Fitting a helical minibinder to a Polyphaga SH3 domain-containing protein

The site on this SH3 domain-containing protein from Polyphaga posed a problem of mixed chemistry. A long helical face carried aliphatic and aromatic side chains among charged ones, while the adjoining strands and loops offered backbone and side-chain polar groups. A partner had to cover the greasy surface without leaving buried polar atoms unpaired.

Target: MSGWQAVTEDRCYGIVIYNFTSNEDCKLRLNVGETVHILEEEENWYFGYATSNRIVQGVFPKSYIHITECMIDKSGPNPVFIPKQPQIVHEITTVLREWGTHWKHLYVVSVLIFCNLYNYCRNFK

Starting design, a three-helix minibinder of 88 residues: GLLSEEELKKERKEFAKEGKKQAKRLIKKLDKYVKENFPDDKEIKKYAERIKKNLKKILKLKKKGPPDGYIAFLSYASEIILALSKIQ

Predicted structure:
């Protein structure tokens, strides 16, 4: 079997447990503590986006993601992920994600790689 | 657009102060959760202690730009996330 397959709703949400950095066109750069929505999978890779920026999509290794349970509220224009994890687990991961964002903003120049995979492909042809 | 150097300094201090409050609240809630749900589970307590230790390490980090503080933060955060996967 080859190619990408859609993931079921019980396996479509996860949290990044290792930094994934790559300058390759199709790869989605992810930081620890970010949450992802997974659209498709193959043997070793997921395809999806960070829940904080659904516009930028790409691939990332399955081994860098911890799949977590969630409910998906589709009543609005965009899906809303409601984690089924114990509240304390959700609170800690949320705070870590917020700290990471603030840390990057306050201590790291906003020029930090703006990997627009789509434009990257077009700009280097 | 960008914050002035004085505004950055003020926001860094507020970030550290708020972070300390958040960590203390999370540690208290984590201790309560473990006591209520896993009172006799030594393995869970070990992961909970790892979480608390790494939260405290993050609080002690200097608020510096890359690569010092941010790289260390990511390492400690990864340890916390991994330990969290073990206690649920």
């Amino acid at each position: 079997m080859s190619g990408w397959q859609a993931v079921t709703e019980d396996r479509c949400y996860g949290i990044v447990i290792y930094n994934f950095t790559s300058n390759e066109d199709c790869k989605l750069r992810l930081n620890v503590g970010e949450t992802v929505h997974i659209l498709e999978e193959e043997e070793n890779w997921y395809f999806g986006y960070a829940t904080s920026n659904r516009i930028v999509q790409g691939v990332f290794p399955k081994s860098y993601i911890h799949i977590t349970e969630c409910m998906i509220d589709k009543s609005g224009p965009n899906p809303v992920f409601i984690p089924k994890q114990p509240q304390i687990v959700h609170e800690i991961t949320t705070v870590l994600r917020e700290w990471g964002t603030h840390w990057k903003h306050l201590y790291v120049v906003s020029v930090l790689i703006f990997c627009n995979l789509y434009n990257y492909c077009r700009n280097f042809k | 657009g960008l914050l002035s150097e004085e505004e950055l300094k003020k926001e860094r201090k507020e970030f550290a102060k708020e972070g300390k409050k958040q960590a203390k609240r999370l540690i208290k809630k984590l201790d309560k959760y473990v006591k209520e749900n896993f009172p006799d589970d030594k393995e869970i307590k070990k992961y909970a202690e790892r979480i608390k230790k790494n939260l405290k390490k993050i609080l002690k980090l200097k608020k510096k730009g890359p690569p010092d503080g941010y790289i260390a933060f990511l390492s400690y955060a990864s340890e916390i996330i991994l330990a969290l996967s073990k206690i649920q």

All structures and binding changes described here were computed, and none was measured at the bench. Each trial mutated the best design so far, called the parent. Mutated residues always belong to the binder, and the residues they contact belong to the target.

Trial 1. Lys29 to Tyr replaced a residue that lay against the target's Ile88 and formed a salt bridge with Glu91; Tyr70 to Glu replaced a ring touching Trp103 and Lys104. With the parent as the baseline, predicted affinity held level. Tyr29 covered Gln87, Ile88 and Glu91, while Glu70 paired with Lys104, so the ion pair gained may have offset the one lost.

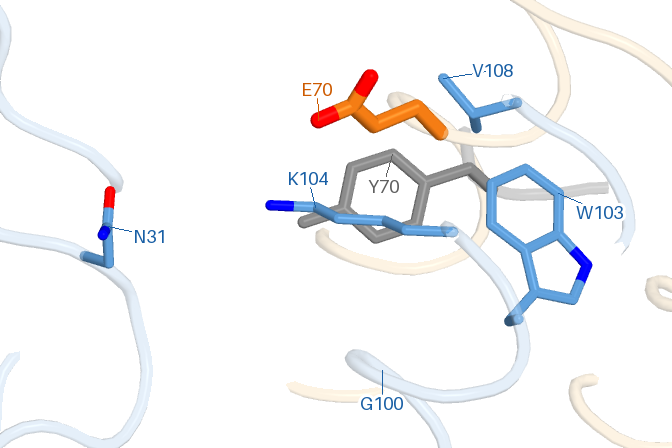
Tyr70 to Glu near the target's Trp103 and Lys104, with the old side chain gray, the new one orange and target residues blue. These views use one predicted model apiece and draw its polar contacts as dashes; the description keeps to bonds found in a majority of the models.

Trial 2. Phe15 to Val shrank a side chain spanning the target's Trp99, His102, Trp103, Leu106 and Tyr107. Lys29 to Arg altered a partner of Glu91, and Leu61 to Val a neighbor of Trp103. The predicted effect was that binding became neither stronger nor weaker. Arg29 and Val61 kept those partners, but Val15 reached only Leu106, suggesting that the phenyl ring mattered less than its reach implied.

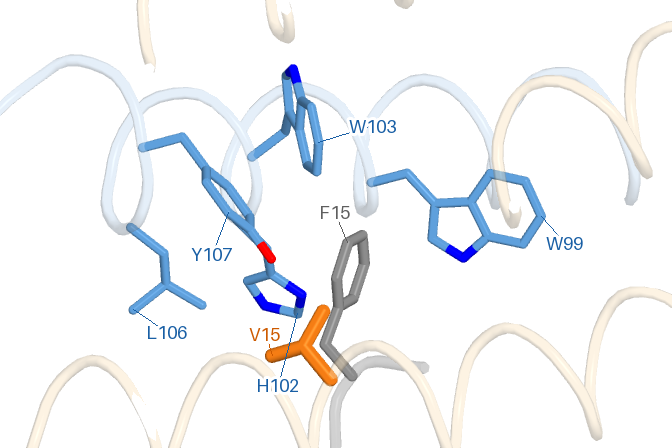
Phe15 to Val beside the target's Trp99, His102, Trp103, Leu106 and Tyr107.

Trial 3. Leu3 to Phe, Glu11 to Arg and Leu26 to Arg changed residues that respectively grazed the target's His105, touched Leu106, and covered Glu91, Ile92 and Val95. When they were introduced, the modelled complex was no different in strength. Phe3 found no lasting partner, and Arg11 stayed on Leu106. Arg26 lay along Ile88 and Ile92 and paired with Glu91, perhaps compensating for leaving Val95.

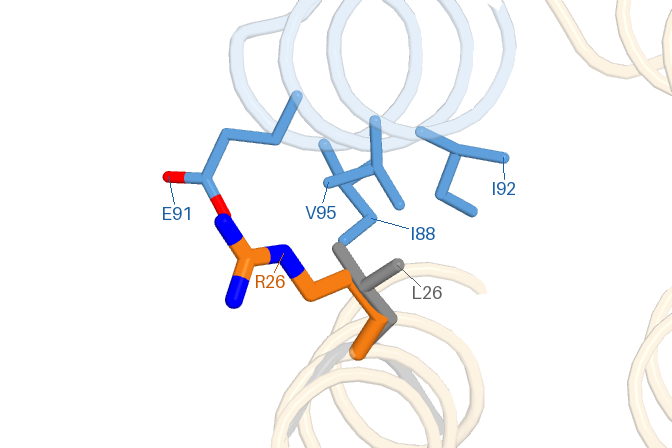
Leu26 to Arg among the target's Ile88, Glu91, Ile92 and Val95.

Trial 4. Arg12 to Leu removed a residue that touched the target's Leu106 and Tyr107 and hydrogen-bonded to the Leu106 backbone. Lys62 to Tyr changed a marginal neighbor of Trp103, and Pro66 to Leu a loop residue resting on Val108. Relative to the parent, predicted affinity rose, and this design became the new parent. Leu12 met Trp103 and Leu106, Leu66 spread over Trp103, Leu106, Tyr107 and Ser110, and Tyr62 remained peripheral. Better burial of this hydrophobic patch was a plausible cause, though no mutation was tested alone.

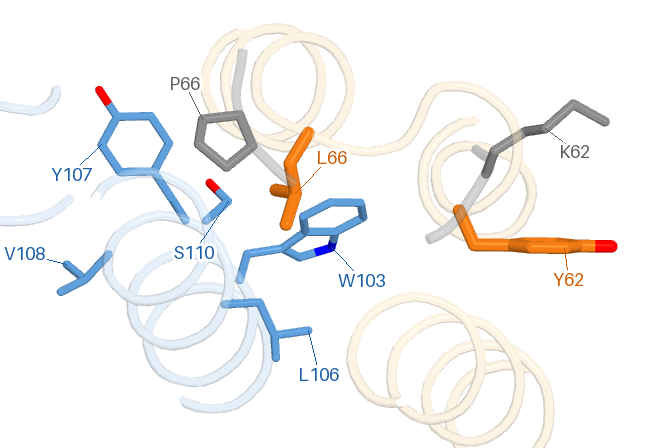
Pro66 to Leu and Lys62 to Tyr, with the target's Trp103, Leu106, Tyr107, Val108 and Ser110.

Trial 5. Leu8 to Phe enlarged a contact with the target's Leu106, Val109 and Ser110, and Leu66 to Ala trimmed the new loop leucine. Phe73 to Tyr added a hydroxyl to a ring lying on Trp99, Gly100 and Trp103. Binding was expected to stay about the same. Phe8 left Leu106, and Ala66 kept only Leu106, but Tyr73 hydrogen-bonded to the backbone of Leu96 and Gly100. Polar gains may have balanced lost packing.

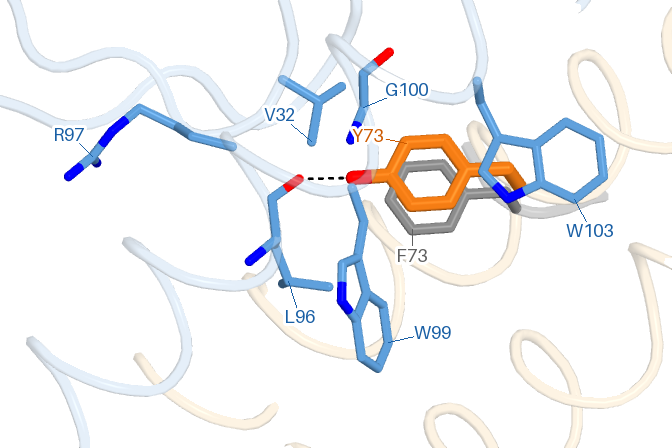
Phe73 to Tyr near the target's Leu96, Trp99, Gly100 and Trp103.

Trial 6. Leu55 to Met altered a contact with the target's Trp99, and Gly69 to Trp added bulk just within reach of Trp103. Ser78 to Tyr replaced a residue that touched Ile17 and Tyr18 and hydrogen-bonded to the Ile17 backbone. With these in place, the computed complex was weaker. Met55 kept Trp99 and Trp69 reached Trp103, but the binder's Leu66 lost Trp103, Leu106 and Tyr107, possibly through crowding. Tyr78 retained the packing without the hydrogen bond.

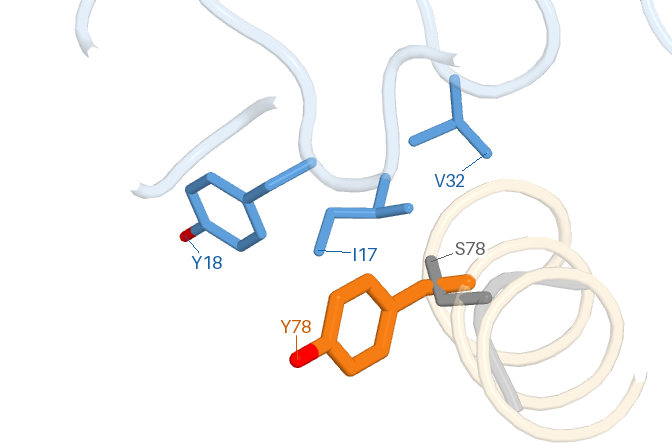
Ser78 to Tyr beside the target's Ile17, Tyr18 and Val32.

Trial 7. Leu12 to Met and Leu59 to Val changed residues lying on the target's Trp103 and Leu106, and on Trp99, respectively. Tyr70 to Met removed a ring that touched Trp103, Lys104 and Tyr107 and hydrogen-bonded to Asn19. Against the parent, predicted affinity stayed at baseline. Met12 and Val59 kept their partners, and Met70 still covered Trp103 and Tyr107, so the bond to Asn19 appeared dispensable.

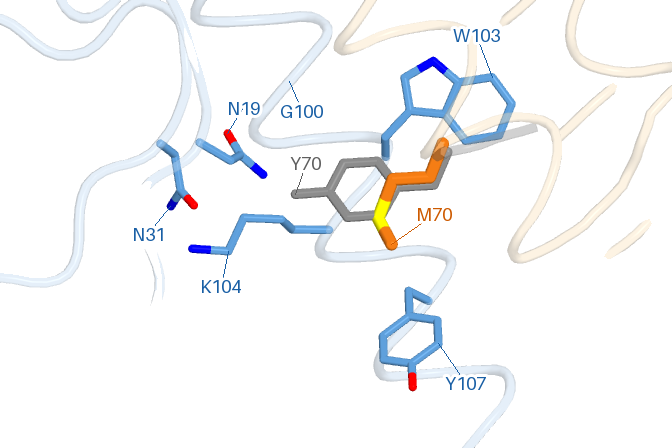
Tyr70 to Met, with the target's Asn19, Trp103, Lys104 and Tyr107.

Trial 8. Leu12 to His and Leu59 to Phe put rings at those same positions, facing the target's Trp103 and Leu106, and Trp99. The computed result was no change in binding. His12 preserved the leucine's contacts, whereas Phe59 had no persistent partner, suggesting that contact from position 59 contributed little.

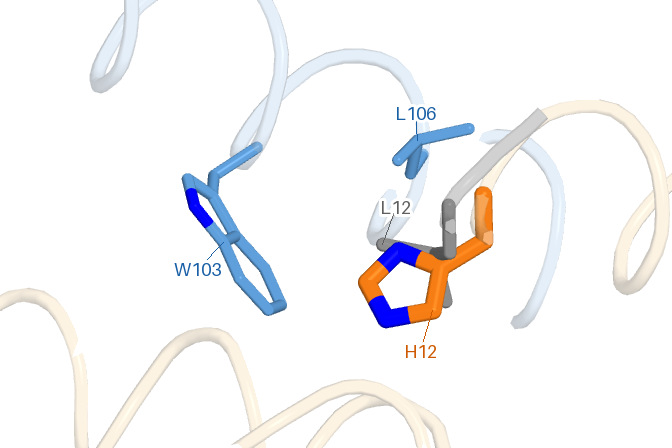
Leu12 to His beside the target's Trp103 and Leu106.

Trial 9. Tyr33 to Glu replaced a ring on the target's Pro86 and Ile88, and Pro67 to Ala changed a contact with Tyr107. Once they were introduced, the modelled complex was about as tight as before. Both new residues kept the old partners, so neither ring seemed essential.

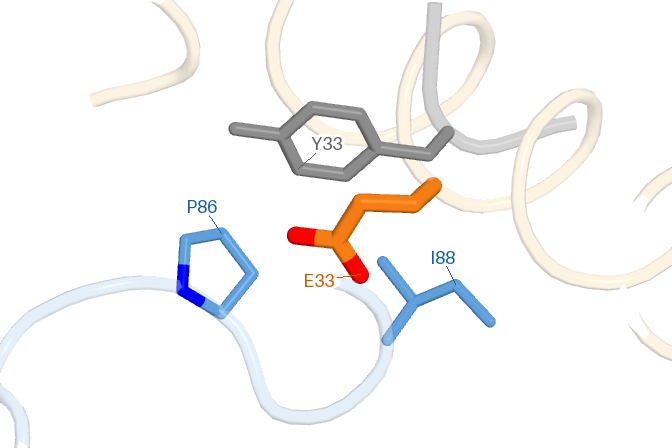
Tyr33 to Glu next to the target's Pro86 and Ile88.

Trial 10. Leu12 to Gln, Phe15 to Leu and Phe73 to Ile all changed residues bordering the target's Trp103; both phenylalanines also touched Trp99. Compared with the parent, predicted affinity fell. Gln12 held only Leu106, Leu15 met His102 and Leu106, and Ile73 kept only Trp103. Thinning the cover over both tryptophans from several sides at once was the probable cost.

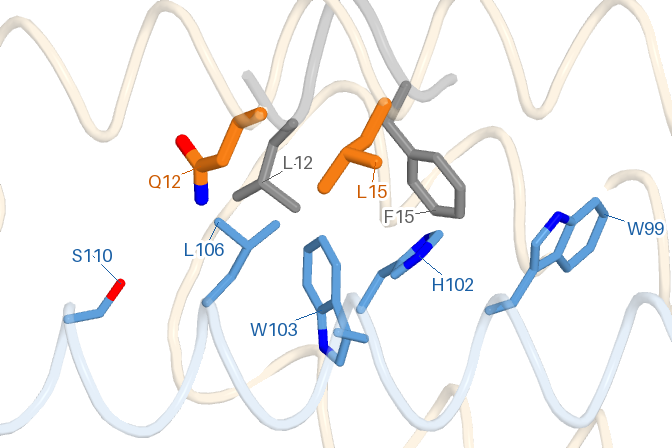
Phe15 to Leu and Leu12 to Gln near the target's Trp99, His102, Trp103 and Leu106.

Trial 11. Leu74 to Met, Leu82 to Arg and Ser85 to Ala changed third-helix residues touching the target's Asn19, Ile17 and His66, respectively. The expected effect on binding was negligible. Met74 and Ala85 kept their partners, while Arg82 traded packing for a hydrogen bond to Tyr18. This edge of the site apparently accepted either kind of contact.

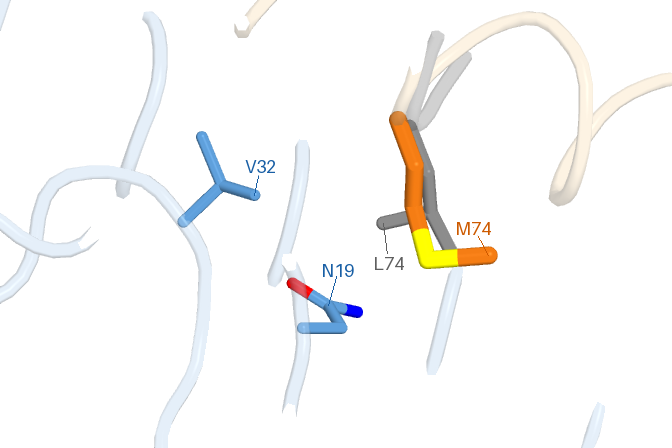
Leu74 to Met beside the target's Asn19 and Val32.

Trial 12. Phe73 to Tyr, on the ring covering the target's Trp99, Gly100 and Trp103, was combined with Ile80 to Glu, facing Leu96, and Leu84 to Met, facing Val89 and Ile92. With all three introduced, the predicted complex was weaker. Tyr73 and Glu80 made no stable contact, and Met84 only brushed Val89. Since Tyr73 had fitted in trial 5, a carboxylate directed at hydrophobic Leu96 was the likelier reason for the third helix losing its hold.

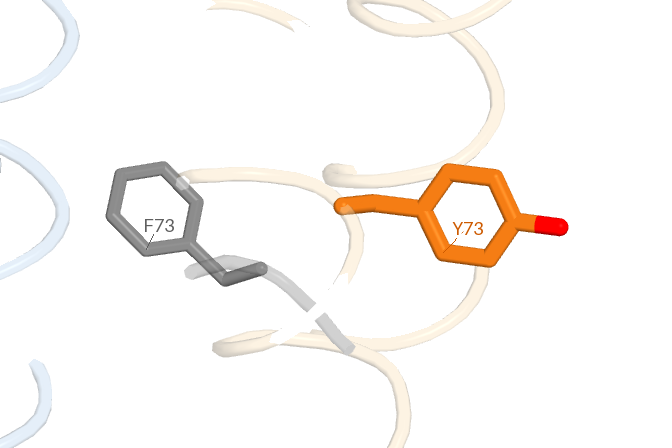
Phe73 to Tyr, with the old binder laid onto the new pose and no target residue near enough to draw.

Trial 13. Phe15 to Leu reduced a contact with the target's Trp99, His102 and Trp103, Leu30 to Phe enlarged one with Ile88, and Phe73 to Tyr again modified the ring over Gly100. Taking the parent as the baseline, computed affinity increased, and all three were carried forward. Leu15 kept His102 and Trp103, Phe30 extended to Ile92, and Tyr73 added hydrogen bonds to the Leu96 and Gly100 backbone while retaining its packing. These additions probably helped, but both Leu15 and Tyr73 had appeared in less favorable designs, so the credit belonged to the combination.

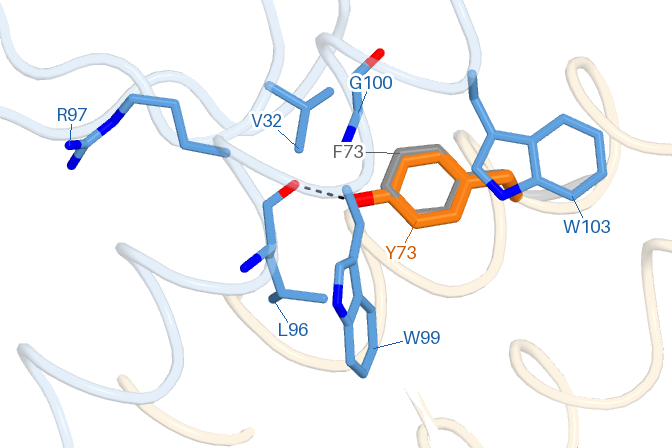
Phe73 to Tyr among the target's Val32, Leu96, Arg97, Trp99, Gly100 and Trp103.

Trial 14. Arg25 to Tyr and Lys29 to Trp replaced the residues forming salt bridges with the target's Glu91; the lysine also touched Ile88. Binding was predicted to become much weaker. Tyr25 had no steady partner, and Trp29 lay over Gln87, Ile88 and Glu91. An aromatic at position 29 had been tolerated in trial 1, with Arg25 present, so covering the carboxylate while leaving it no countercharge seemed the best explanation.

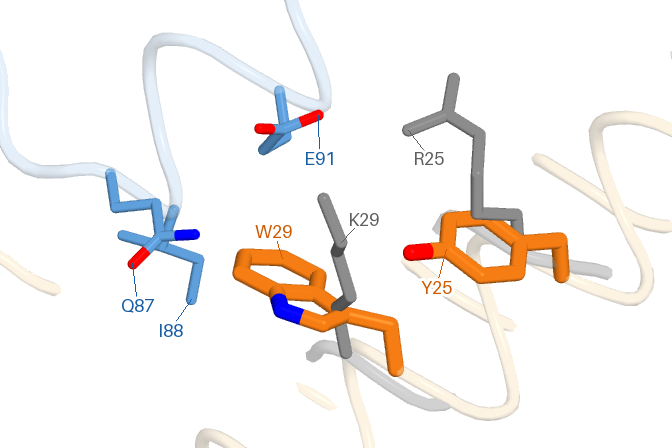
Lys29 to Trp and Arg25 to Tyr beside the target's Gln87, Ile88 and Glu91.

Trial 15. Tyr33 to Leu altered the contact with the target's Pro86 and Ile88, and Leu59 to Trp enlarged a neighbor of Trp99. When they were introduced, the modelled complex loosened. Leu33 kept its partners, while Trp59 lost touch with the target. Phe59 had done likewise without penalty, so the contacts did not explain the decline.

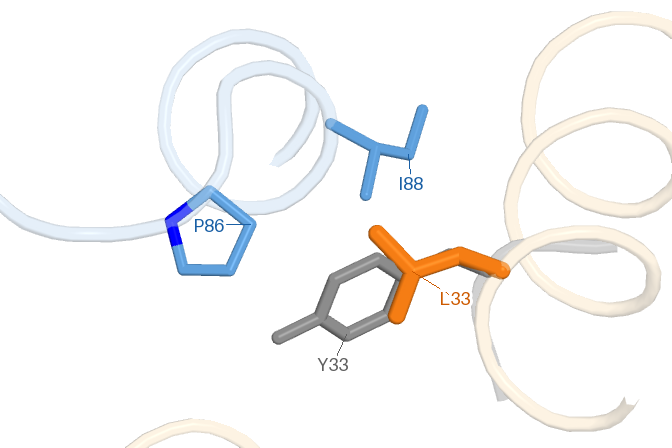
Tyr33 to Leu against the target's Pro86 and Ile88.

Trial 16. Leu3 to Phe changed a residue skimming the target's Val109 and Ile113, Ile58 to Val shortened a contact with Trp99, and Gly69 to Ile added a side chain near Trp103. Relative to the parent, predicted affinity dropped. Phe3 reached Val109, Val58 kept Trp99, and Ile69 met Trp103. As in trial 6, the binder's Leu66 lost Trp103 and Leu106, hinting that bulk at position 69 disturbed the local fit.

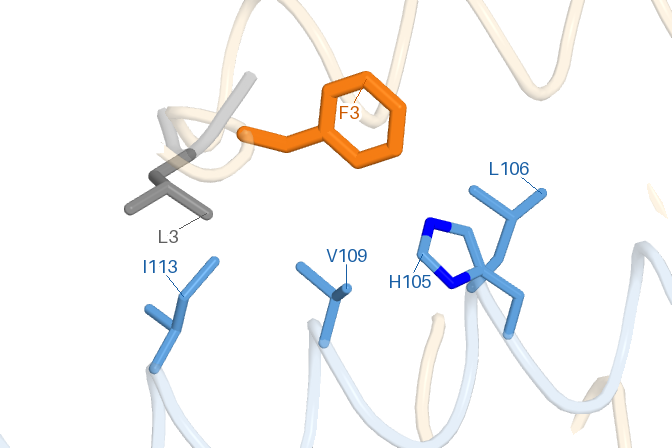
Leu3 to Phe near the target's His105, Leu106, Val109 and Ile113.

Trial 17. Glu11 to Val changed a contact with the target's Leu106, and Gly69 to Trp again filled space near Trp103. Ser78 to Val replaced the residue that touched Tyr18 and bonded to the Ile17 backbone. Binding was expected to weaken. Val11 stayed on Leu106, and Val78 met Ile17 and Val32 without the hydrogen bond. Trp69 reached Trp103, but this time the binder's Leu15 lost His102 and Trp103. Crowding, the missing hydroxyl, or both could have been responsible.

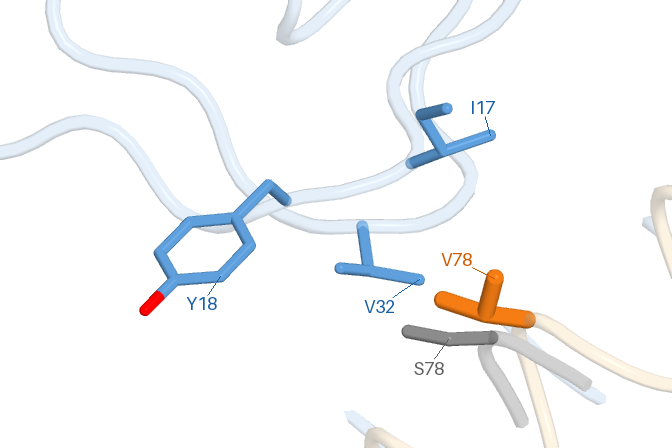
Ser78 to Val beside the target's Ile17, Tyr18 and Val32.

Trial 18. Ile58 to Leu reshaped a contact with the target's Trp99, Ala77 to Asp changed a small residue close to Val32 and Leu96, and Leu82 to Phe enlarged a contact with Ile17. With these in place, the computed complex was far weaker. Leu58 and Phe82 kept their partners, and Asp77 pressed against Val32. Hydrogen bonds from the binder's Gln22 to Trp99 and from its Tyr70 to Asn19 disappeared. The cost of stripping water from a carboxylate in nonpolar surroundings was the leading suspect.

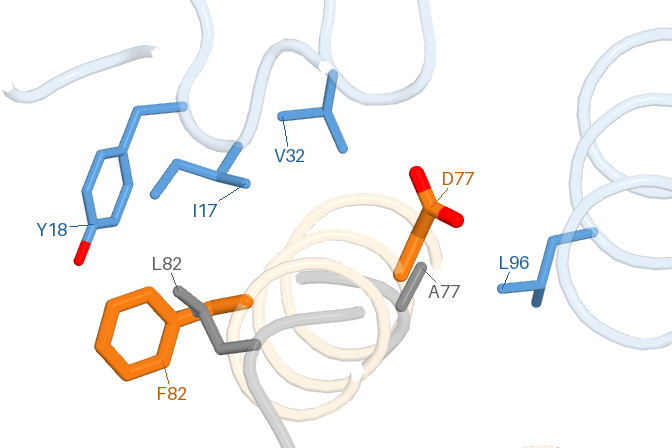
Leu82 to Phe and Ala77 to Asp, with the target's Ile17, Tyr18, Val32 and Leu96.

Trial 19. Leu3 to Val shortened the residue grazing the target's Val109 and Ile113, and Leu74 to Ile moved the branch point of the residue against Asn19. With the parent as the baseline, predicted affinity rose, and both were kept. Val3 settled on Val109, Ile74 stayed on Asn19, and the binder's Ile81 gained Val32. A closer fit was plausible, although such small contact changes explained the gain only in part.

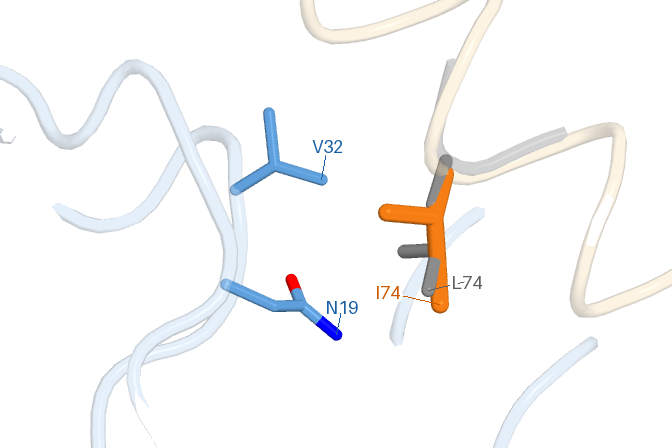
Leu74 to Ile next to the target's Asn19 and Val32.

This last design, combining the mutations of trials 4, 13 and 19, was the best overall. It was predicted to bind far better than the starting design, with a confidently modelled interface.

Final design: GLVSEEELKKELKELAKEGKKQAKRLIKKFDKYVKENFPDDKEIKKYAERIKKNLKKILKLYKKGLPDGYIAYISYASEIILALSKIQ

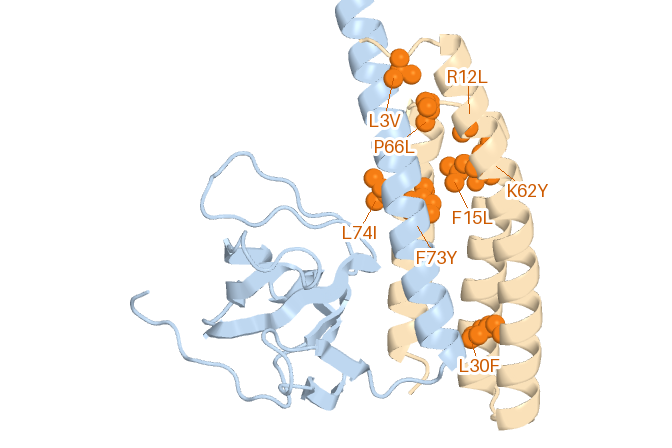
The whole final complex, with the target pale blue, the binder pale orange and side chains differing from the start as orange spheres.

The predictions favored a largely hydrophobic cover over the target's helical face. The binder's Leu55, Ile58 and Tyr73 lay on Trp99, and its Leu12, Leu15, Leu61, Leu66, Tyr70 and Tyr73 surrounded Trp103. Further along, Leu26 and Phe30 covered the target's Ile92, while Ile80, Ile81 and Leu84 faced the aliphatic strip from Val89 to Leu96. At the margins, the favored design had compact branched side chains at binder positions 3 and 74.

The predictions also favored specific polar partners: positive charge from binder positions 25 and 29 for the target's Glu91, a tyrosine at 73 for the backbone of Leu96 and Gly100, and a serine at 78 for the backbone of Ile17. They disfavored designs with acidic residues at binder positions 77 or 80, bulk in place of Gly69, simultaneous thinning of the cover over the tryptophans, or no countercharge for Glu91. Because mutations always came in groups, each of these preferences remained an inference.